# Tuning a minibinder against a Streptomyces membrane protein

How do you grip a surface that mixes lysines, arginines and acidic residues with prolines and aromatic rings? Burying a charged group costs it its water, so a binder has to supply polar partners as well as fit the shape. That was the problem at this site on a Streptomyces membrane protein.

The target, possibly one domain of the full protein: MPGHEAPADAAPSPLPAETALPSSAPGAAGSGTPTLAHPFRGSPALAWGDGADAIELPRAEAVGGLGADDVALALRRTKDFLIATNLDPAVLQGAQPTAAMALLDPKQPGTLPRLRRSLSDPDRDHDPLNLVTRFDPAEVRPAGGTVKVRGHMTFAAGQPGQVRVHADYTFVYPLVRAGAGADDDAPVARTVVRRELTMNLVDPVRWKATPGKLAIERYSSDTYNNECDVHDGYAHPVFPGTGPTGAPATGAAVDPYDRSRSLEGRKPDGCGVVTRT

The 92-residue starting binder: MSKNYKFIPSPNADDLKDGEDGPIPVEIKLADGEVKLQMGEAFHENGVWWITFVIKDKDGEDVEVREDFGSDKEAFLAAVKNSSDELEDDDE

The two are predicted to dock like this:
Amino acid sequence: MPGHEAPADAAPSPLPAETALPSSAPGAAGSGTPTLAHPFRGSPALAWGDGADAIELPRAEAVGGLGADDVALALRRTKDFLIATNLDPAVLQGAQPTAAMALLDPKQPGTLPRLRRSLSDPDRDHDPLNLVTRFDPAEVRPAGGTVKVRGHMTFAAGQPGQVRVHADYTFVYPLVRAGAGADDDAPVARTVVRRELTMNLVDPVRWKATPGKLAIERYSSDTYNNECDVHDGYAHPVFPGTGPTGAPATGAAVDPYDRSRSLEGRKPDGCGVVTRT
Amino acid sequence: MSKNYKFIPSPNADDLKDGEDGPIPVEIKLADGEVKLQMGEAFHENGVWWITFVIKDKDGEDVEVREDFGSDKEAFLAAVKNSSDELEDDDE
Repeated sequence: MPGHEAPADAAPSPLPAETALPSSAPGAAGSGTPTLAHPFRGSPALAWGDGADAIELPRAEAVGGLGADDVALALRRTKDFLIATNLDPAVLQGAQPTAAMALLDPKQPGTLPRLRRSLSDPDRDHDPLNLVTRFDPAEVRPAGGTVKVRGHMTFAAGQPGQVRVHADYTFVYPLVRAGAGADDDAPVARTVVRRELTMNLVDPVRWKATPGKLAIERYSSDTYNNECDVHDGYAHPVFPGTGPTGAPATGAAVDPYDRSRSLEGRKPDGCGVVTRT
Repeated sequence: MSKNYKFIPSPNADDLKDGEDGPIPVEIKLADGEVKLQMGEAFHENGVWWITFVIKDKDGEDVEVREDFGSDKEAFLAAVKNSSDELEDDDE
């Protein structure tokens, strides 16, 4: 049998899709400092899938009084939401996430108004990063065209006529400073975002709902390798050798690649340094 | 129609941190006696809790309703954890 893992710089195919939380963090990654040409060098994410293709849907089955086609729609639209909020190049550079907002049910009160408020006038209590990954294009730009993605999606029946889709994904974004040239010497930072979402699709016969639109039931997210206590609606990556410039870290160092425990039910979100990117 | 609804218990709404919101299903009894479910939204912000959902007014237009608990976290938790108090025979 070939070895259990490809060499760090020759991962010709992504790991198989994750189907449940792993029991532990990934082991030591390969060595080496990331560069513009090799933005994932030294990261566990080097072996991960690329972008939207890494978001694989489970096989749809009828649940909760919804047929398999309705469940399949719920799964697909949850993937579309994750793409629109975490992988859309324009949104990552500060554009409005209009495709994501179009997927949400306007009859769910509070959701779209709160998201719009957070995007237009962010503060500590109105943070668009809770649902959307955004970088300030005056500060950073992507290092290459790839975002590494790993996670899983499951579904279950909810209330009568409701399917719940649970998505738990980690996204790894390599970045250089906005003023960096094409020189491979530019420092590369990696922002890591973990998102857990529970989305609903409902039977419009039983529910007062817009057919085919999603409701957000729950969301949790952590943005790692990021400036602490900055609430301007953008992620601010910490580059090698600089350290955070915001509020001091308050917790233990965190492994952003540890997917062994859900974000849900965690104690308060301190801002800590990371053990790796 | 404020008297003709109840919240269905939602563990997603019973531990909202400041700045969080979460869905809470609402069972609404319509004027013709039909019962429909709707996704309402519970909020916690700056020590204030409230729940919003949408009903139809007498002209058929969607109207957002806000049930405000103010700073009374205990009243909010009672609504989201134990709102399965059944409508006893609709005492209307």

Each variant was built on the best design so far, called the baseline, and compared with it. All structures and outcomes were computed, and none was measured.

## I8→Y and P23→K

The binder's I8, in a loop, grazed target Q159, while P23 in strand 2 lay against target I216 and E217. With both changes installed, the binder was predicted to be about equivalent, and the baseline stayed. The pose shifted, with Y8 reaching target P160 and K23 sitting near the like-charged target R114. Gains and losses may have cancelled.

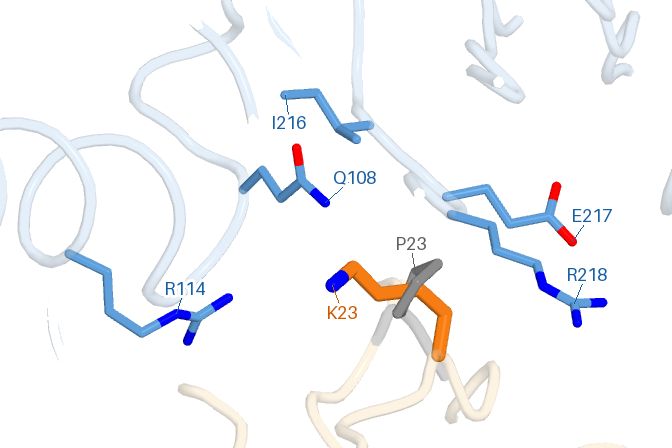
P23→K near target R114, I216 and E217, with the old side chain gray, the new one orange and target residues blue. The close-ups each come from a single predicted structure, whose polar contacts are dashed; the text goes by what most predictions agree on, which may be fewer bonds.

## N12→D and E41→T

Binder loop residue N12 hydrogen-bonded to target E217 and leaned on R218. In strand 3, E41 hydrogen-bonded to target Q108 and rested on P109. The pair weakened predicted binding and was dropped. No reliable pose emerged, so repulsion between D12 and target E217 was only a possible cause.

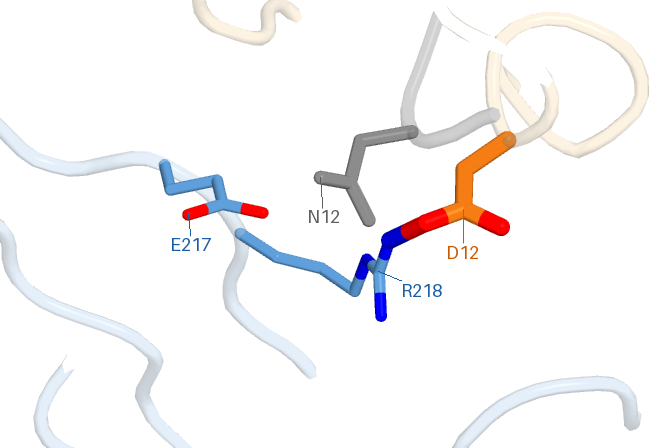
N12→D beside target E217 and R218.

## I8→A and F43→Y

Binder I8 brushed target Q159, and F43 in strand 3 covered target G110. Predicted binding stayed about level, so neither change was kept. A8 still brushed Q159, Y43 only skimmed G110, and contacts elsewhere were both gained and lost.

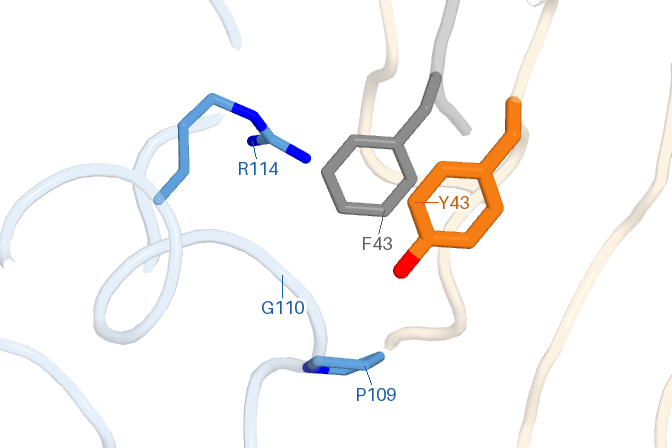
F43→Y near target P109, G110 and R114.

## V54→L and I55→T

In binder strand 4, V54 scarcely reached target K107 and K208, and I55 had no consistent partner. With these changes, the binder was expected to bind better, and this became the baseline. L54 nestled against both lysines, while T55 only grazed K208. The longer leucine probably reached the lysines' hydrocarbon stems, although neither change was tested alone.

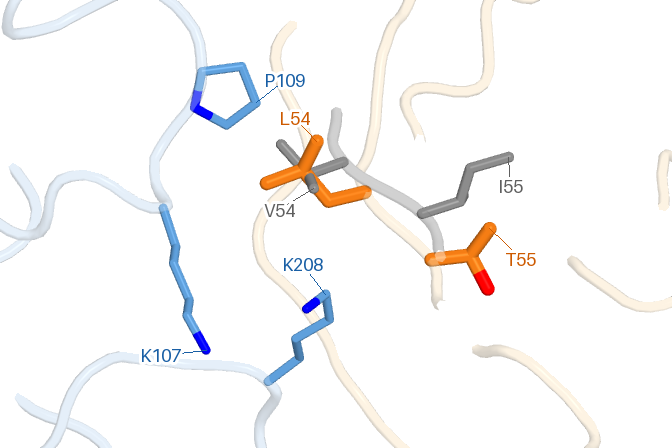
V54→L and I55→T with target K107, P109 and K208.

## E41→T

Binder E41 had been hydrogen-bonding to target Q108 and touching P109. The modelled interface with threonine ranked far below the baseline, which was retained. The variant could not be placed reliably on the target, leaving no contacts to explain the drop.

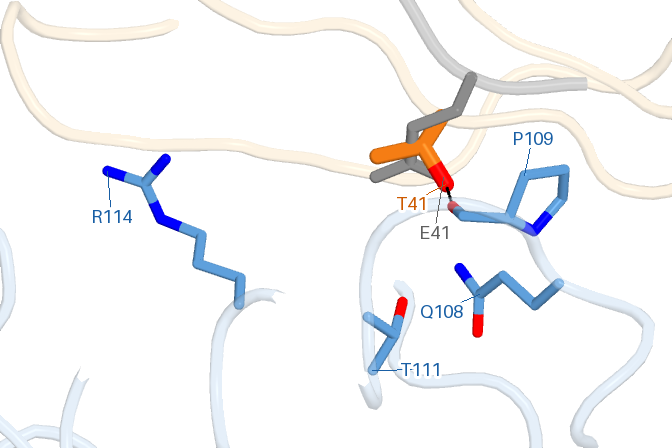
E41→T near target Q108, P109, T111 and R114.

## K36→D and Q38→L

In binder strand 3, K36 hydrogen-bonded to the backbone of target V205, and Q38 lay along target K208. The variant was predicted to hold the target more weakly and was set aside. D36 formed a salt bridge with K208 and L38 packed against it, but the V205 bond disappeared, as did binder L54's contact with K208. The new ion pair may not have repaid those losses.

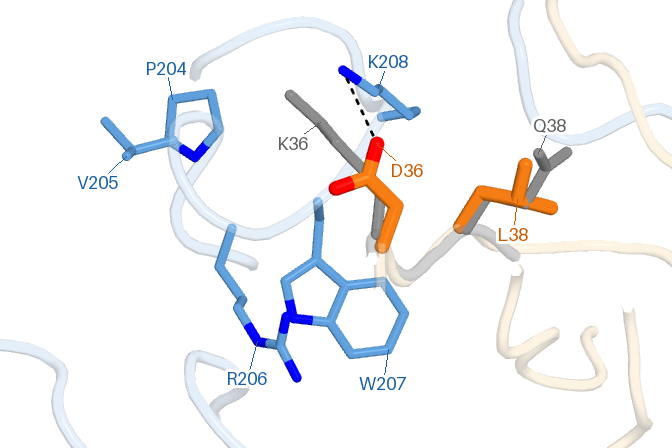
K36→D and Q38→L along target P204 through K208.

## K36→S and L37→M

Next to K36 and its bond to target V205, binder L37 paired its backbone with target R206 and K208 and rested its side chain on W207. With both replaced, the binder looked about equivalent in the prediction, and the baseline stood. M37 preserved leucine's contacts while S36 made only faint ones, suggesting that the V205 bond was dispensable.

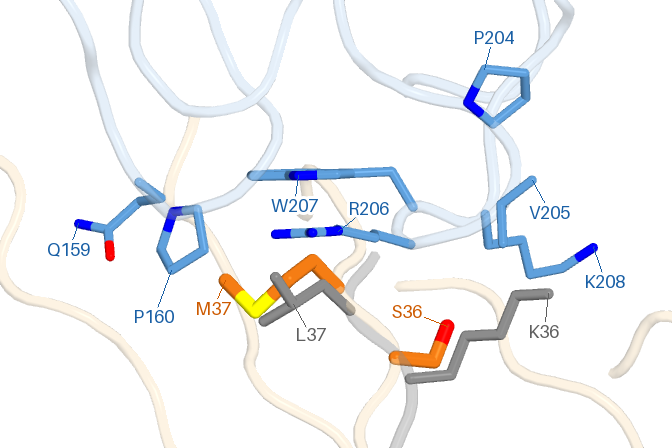
K36→S and L37→M near target V205, R206, W207 and K208.

## P23→A

In this baseline, binder P23 rested against target E217. The change improved predicted binding and was carried forward. A23 kept that contact and added a backbone-to-backbone hydrogen bond with E217. Proline lacks an amide hydrogen and constrains a strand, so alanine plausibly allowed pairing that proline had prevented. Binder D21 also gained a hydrogen bond to target Y219.

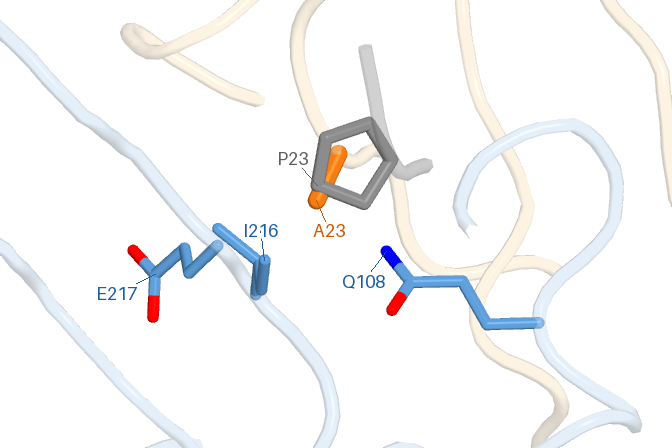
P23→A beside target Q108, I216 and E217.

## L37→Q

Binder L37 lay on target W207, with backbone bonds to R206 and K208. Computed binding went down with glutamine, so leucine stayed. Q37 kept all these partners, so its contacts did not explain the loss. A polar amide may simply have suited the tryptophan ring less than leucine or methionine did.

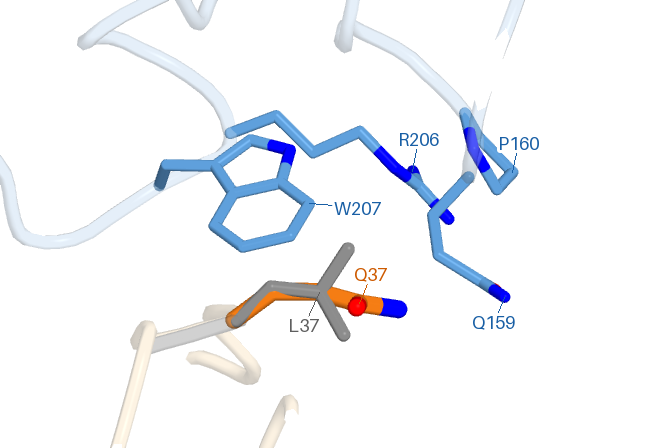
L37→Q near target Q159, P160, R206 and W207.

## A23→K and L54→M

Binder A23 paired with the backbone of target E217, and L54 touched target K107 and K208. With both changes made, the binder was expected to bind far worse, and neither was kept. K23 lost the backbone bond and approached the positive target R114, while M54 held only K208. Lysine may have cost more here than when it replaced proline because there was now a backbone bond to lose, though M54 could have contributed.

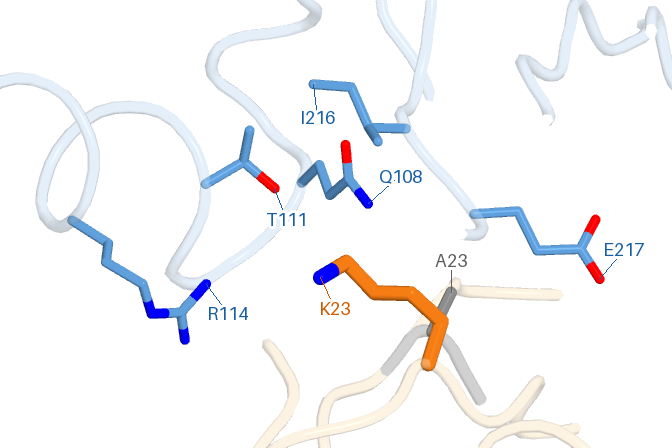
A23→K among target Q108, R114, I216 and E217.

## E41→T with A23 present

Binder E41 still hydrogen-bonded to target Q108. The modelled interface with threonine ranked above the baseline, and the change was adopted. T41 bonded to the backbone of target P109. Elsewhere, binder D15 gained a salt bridge with target R218, and binder P25 reached target W207.

Only P23→A separated this variant from the earlier E41→T variant that fared so poorly. Perhaps the added backbone pairing steadied the binder enough for a short side chain to find its partner.

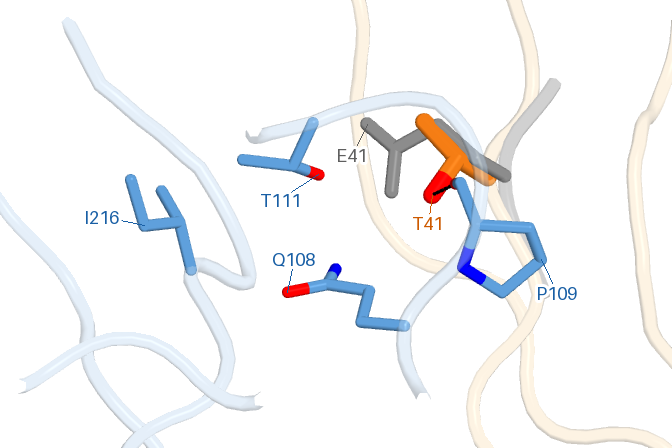
E41→T near target Q108, P109, T111 and I216.

## K36→V and T52→E

By now binder K36 only skimmed target P204 through K208, while T52 in strand 4 sat on target P109. The variant was predicted to hold the target about as tightly, leaving the baseline unchanged. V36 brushed R206 and E52 brushed P109 and G110, suggesting some tolerance at both positions.

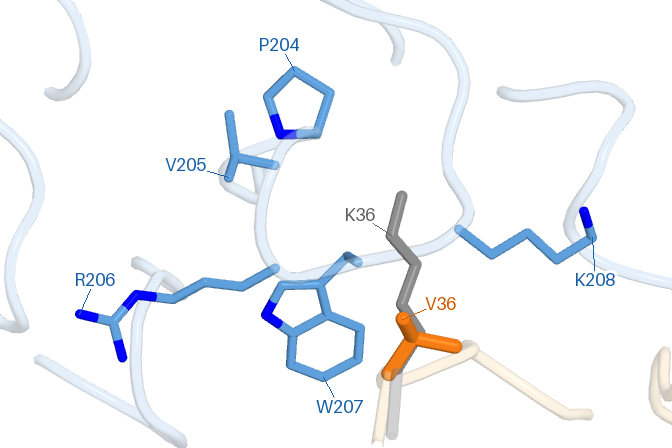
K36→V alongside target P204 through K208.

## L37→F and F43→Y

Binder L37 contacted target W207, and F43 lay against target G110 and R114. With both changes installed, the binder was predicted to be inferior, and they were dropped. F37 kept its backbone bonds and W207 contact and added target Q159 and P160, but Y43 only grazed P109 and G110. F43→Y had been tolerated alongside I8→A, when there was no R114 packing to lose. Either that loss or the bulk of F37 could have mattered here.

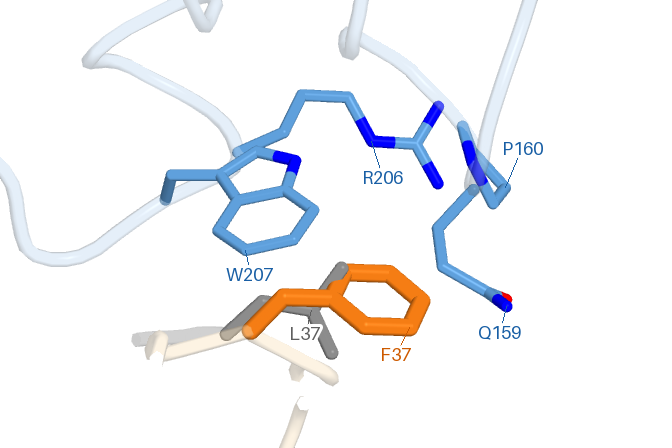
L37→F near target Q159, P160, R206 and W207.

## D21→E and K56→E

In binder strand 2, D21 formed a salt bridge with target R114 and a hydrogen bond with Y219. In strand 4, K56 sat close to target K208. The changes improved predicted binding and entered the baseline. E56 replaced a like-charge encounter with a salt bridge to K208, while E21 kept Y219 but gave up R114. The charge reversal seemed the likelier cause, but no variant isolated it.

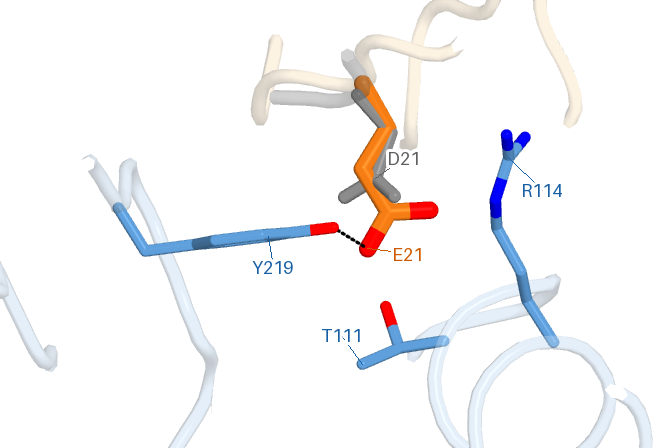
D21→E near target T111, R114 and Y219.

## G19→W and I28→V

In binder strand 2, the backbone of G19 hydrogen-bonded to target R114, and I28 touched target K208. Predicted binding stayed roughly where it was, and the baseline was kept. W19 leaned on target D125 instead, and V28 had no lasting contact. The new packing may have offset the losses.

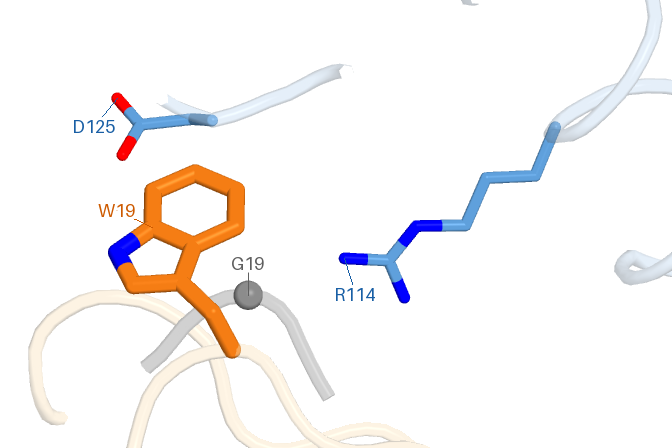
G19→W beside target R114 and D125.

## What this target wants

The best design carried D21→E, P23→A, E41→T, V54→L, I55→T and K56→E. It had a confidently modelled interface and was predicted to bind far better than the start.

Its sequence: MSKNYKFIPSPNADDLKDGEEGAIPVEIKLADGEVKLQMGTAFHENGVWWITFLTEDKDGEDVEVREDFGSDKEAFLAAVKNSSDELEDDDE

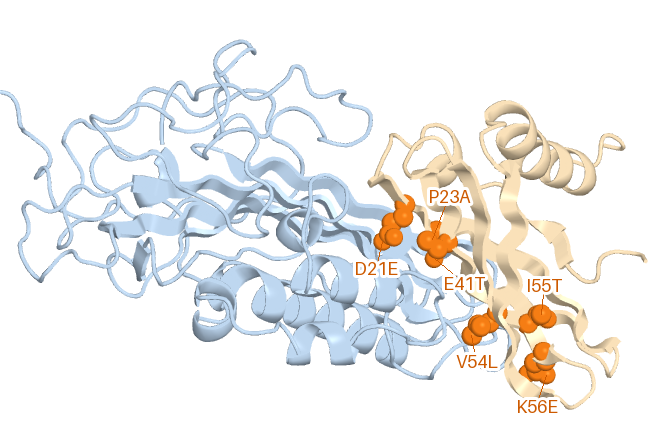
The final complex, with the target pale blue, the binder pale orange and side chains that differ from the start as orange spheres.

The predictions favored two backbone anchors: a small residue with a free amide hydrogen at binder position 23, pairing with target E217, and leucine or methionine at 37, pairing with target R206 and K208 while covering W207.

Around target K107 and K208, they favored leucine at binder position 54 and an acid at 56, each introduced with a companion change. Near target P109 and G110, they favored phenylalanine at 43 and threonine at 41, the latter only once A23 was present. Binder N12, E21, E45 and D62 supplied further polar contacts, and position 36 tolerated serine or valine.

The predictions argued against proline at 23 and glutamine at 37. Less directly, through paired changes, they also argued against placing lysines near target R114 or K208, putting aspartate at binder position 12 or 36, and combining F37 with Y43.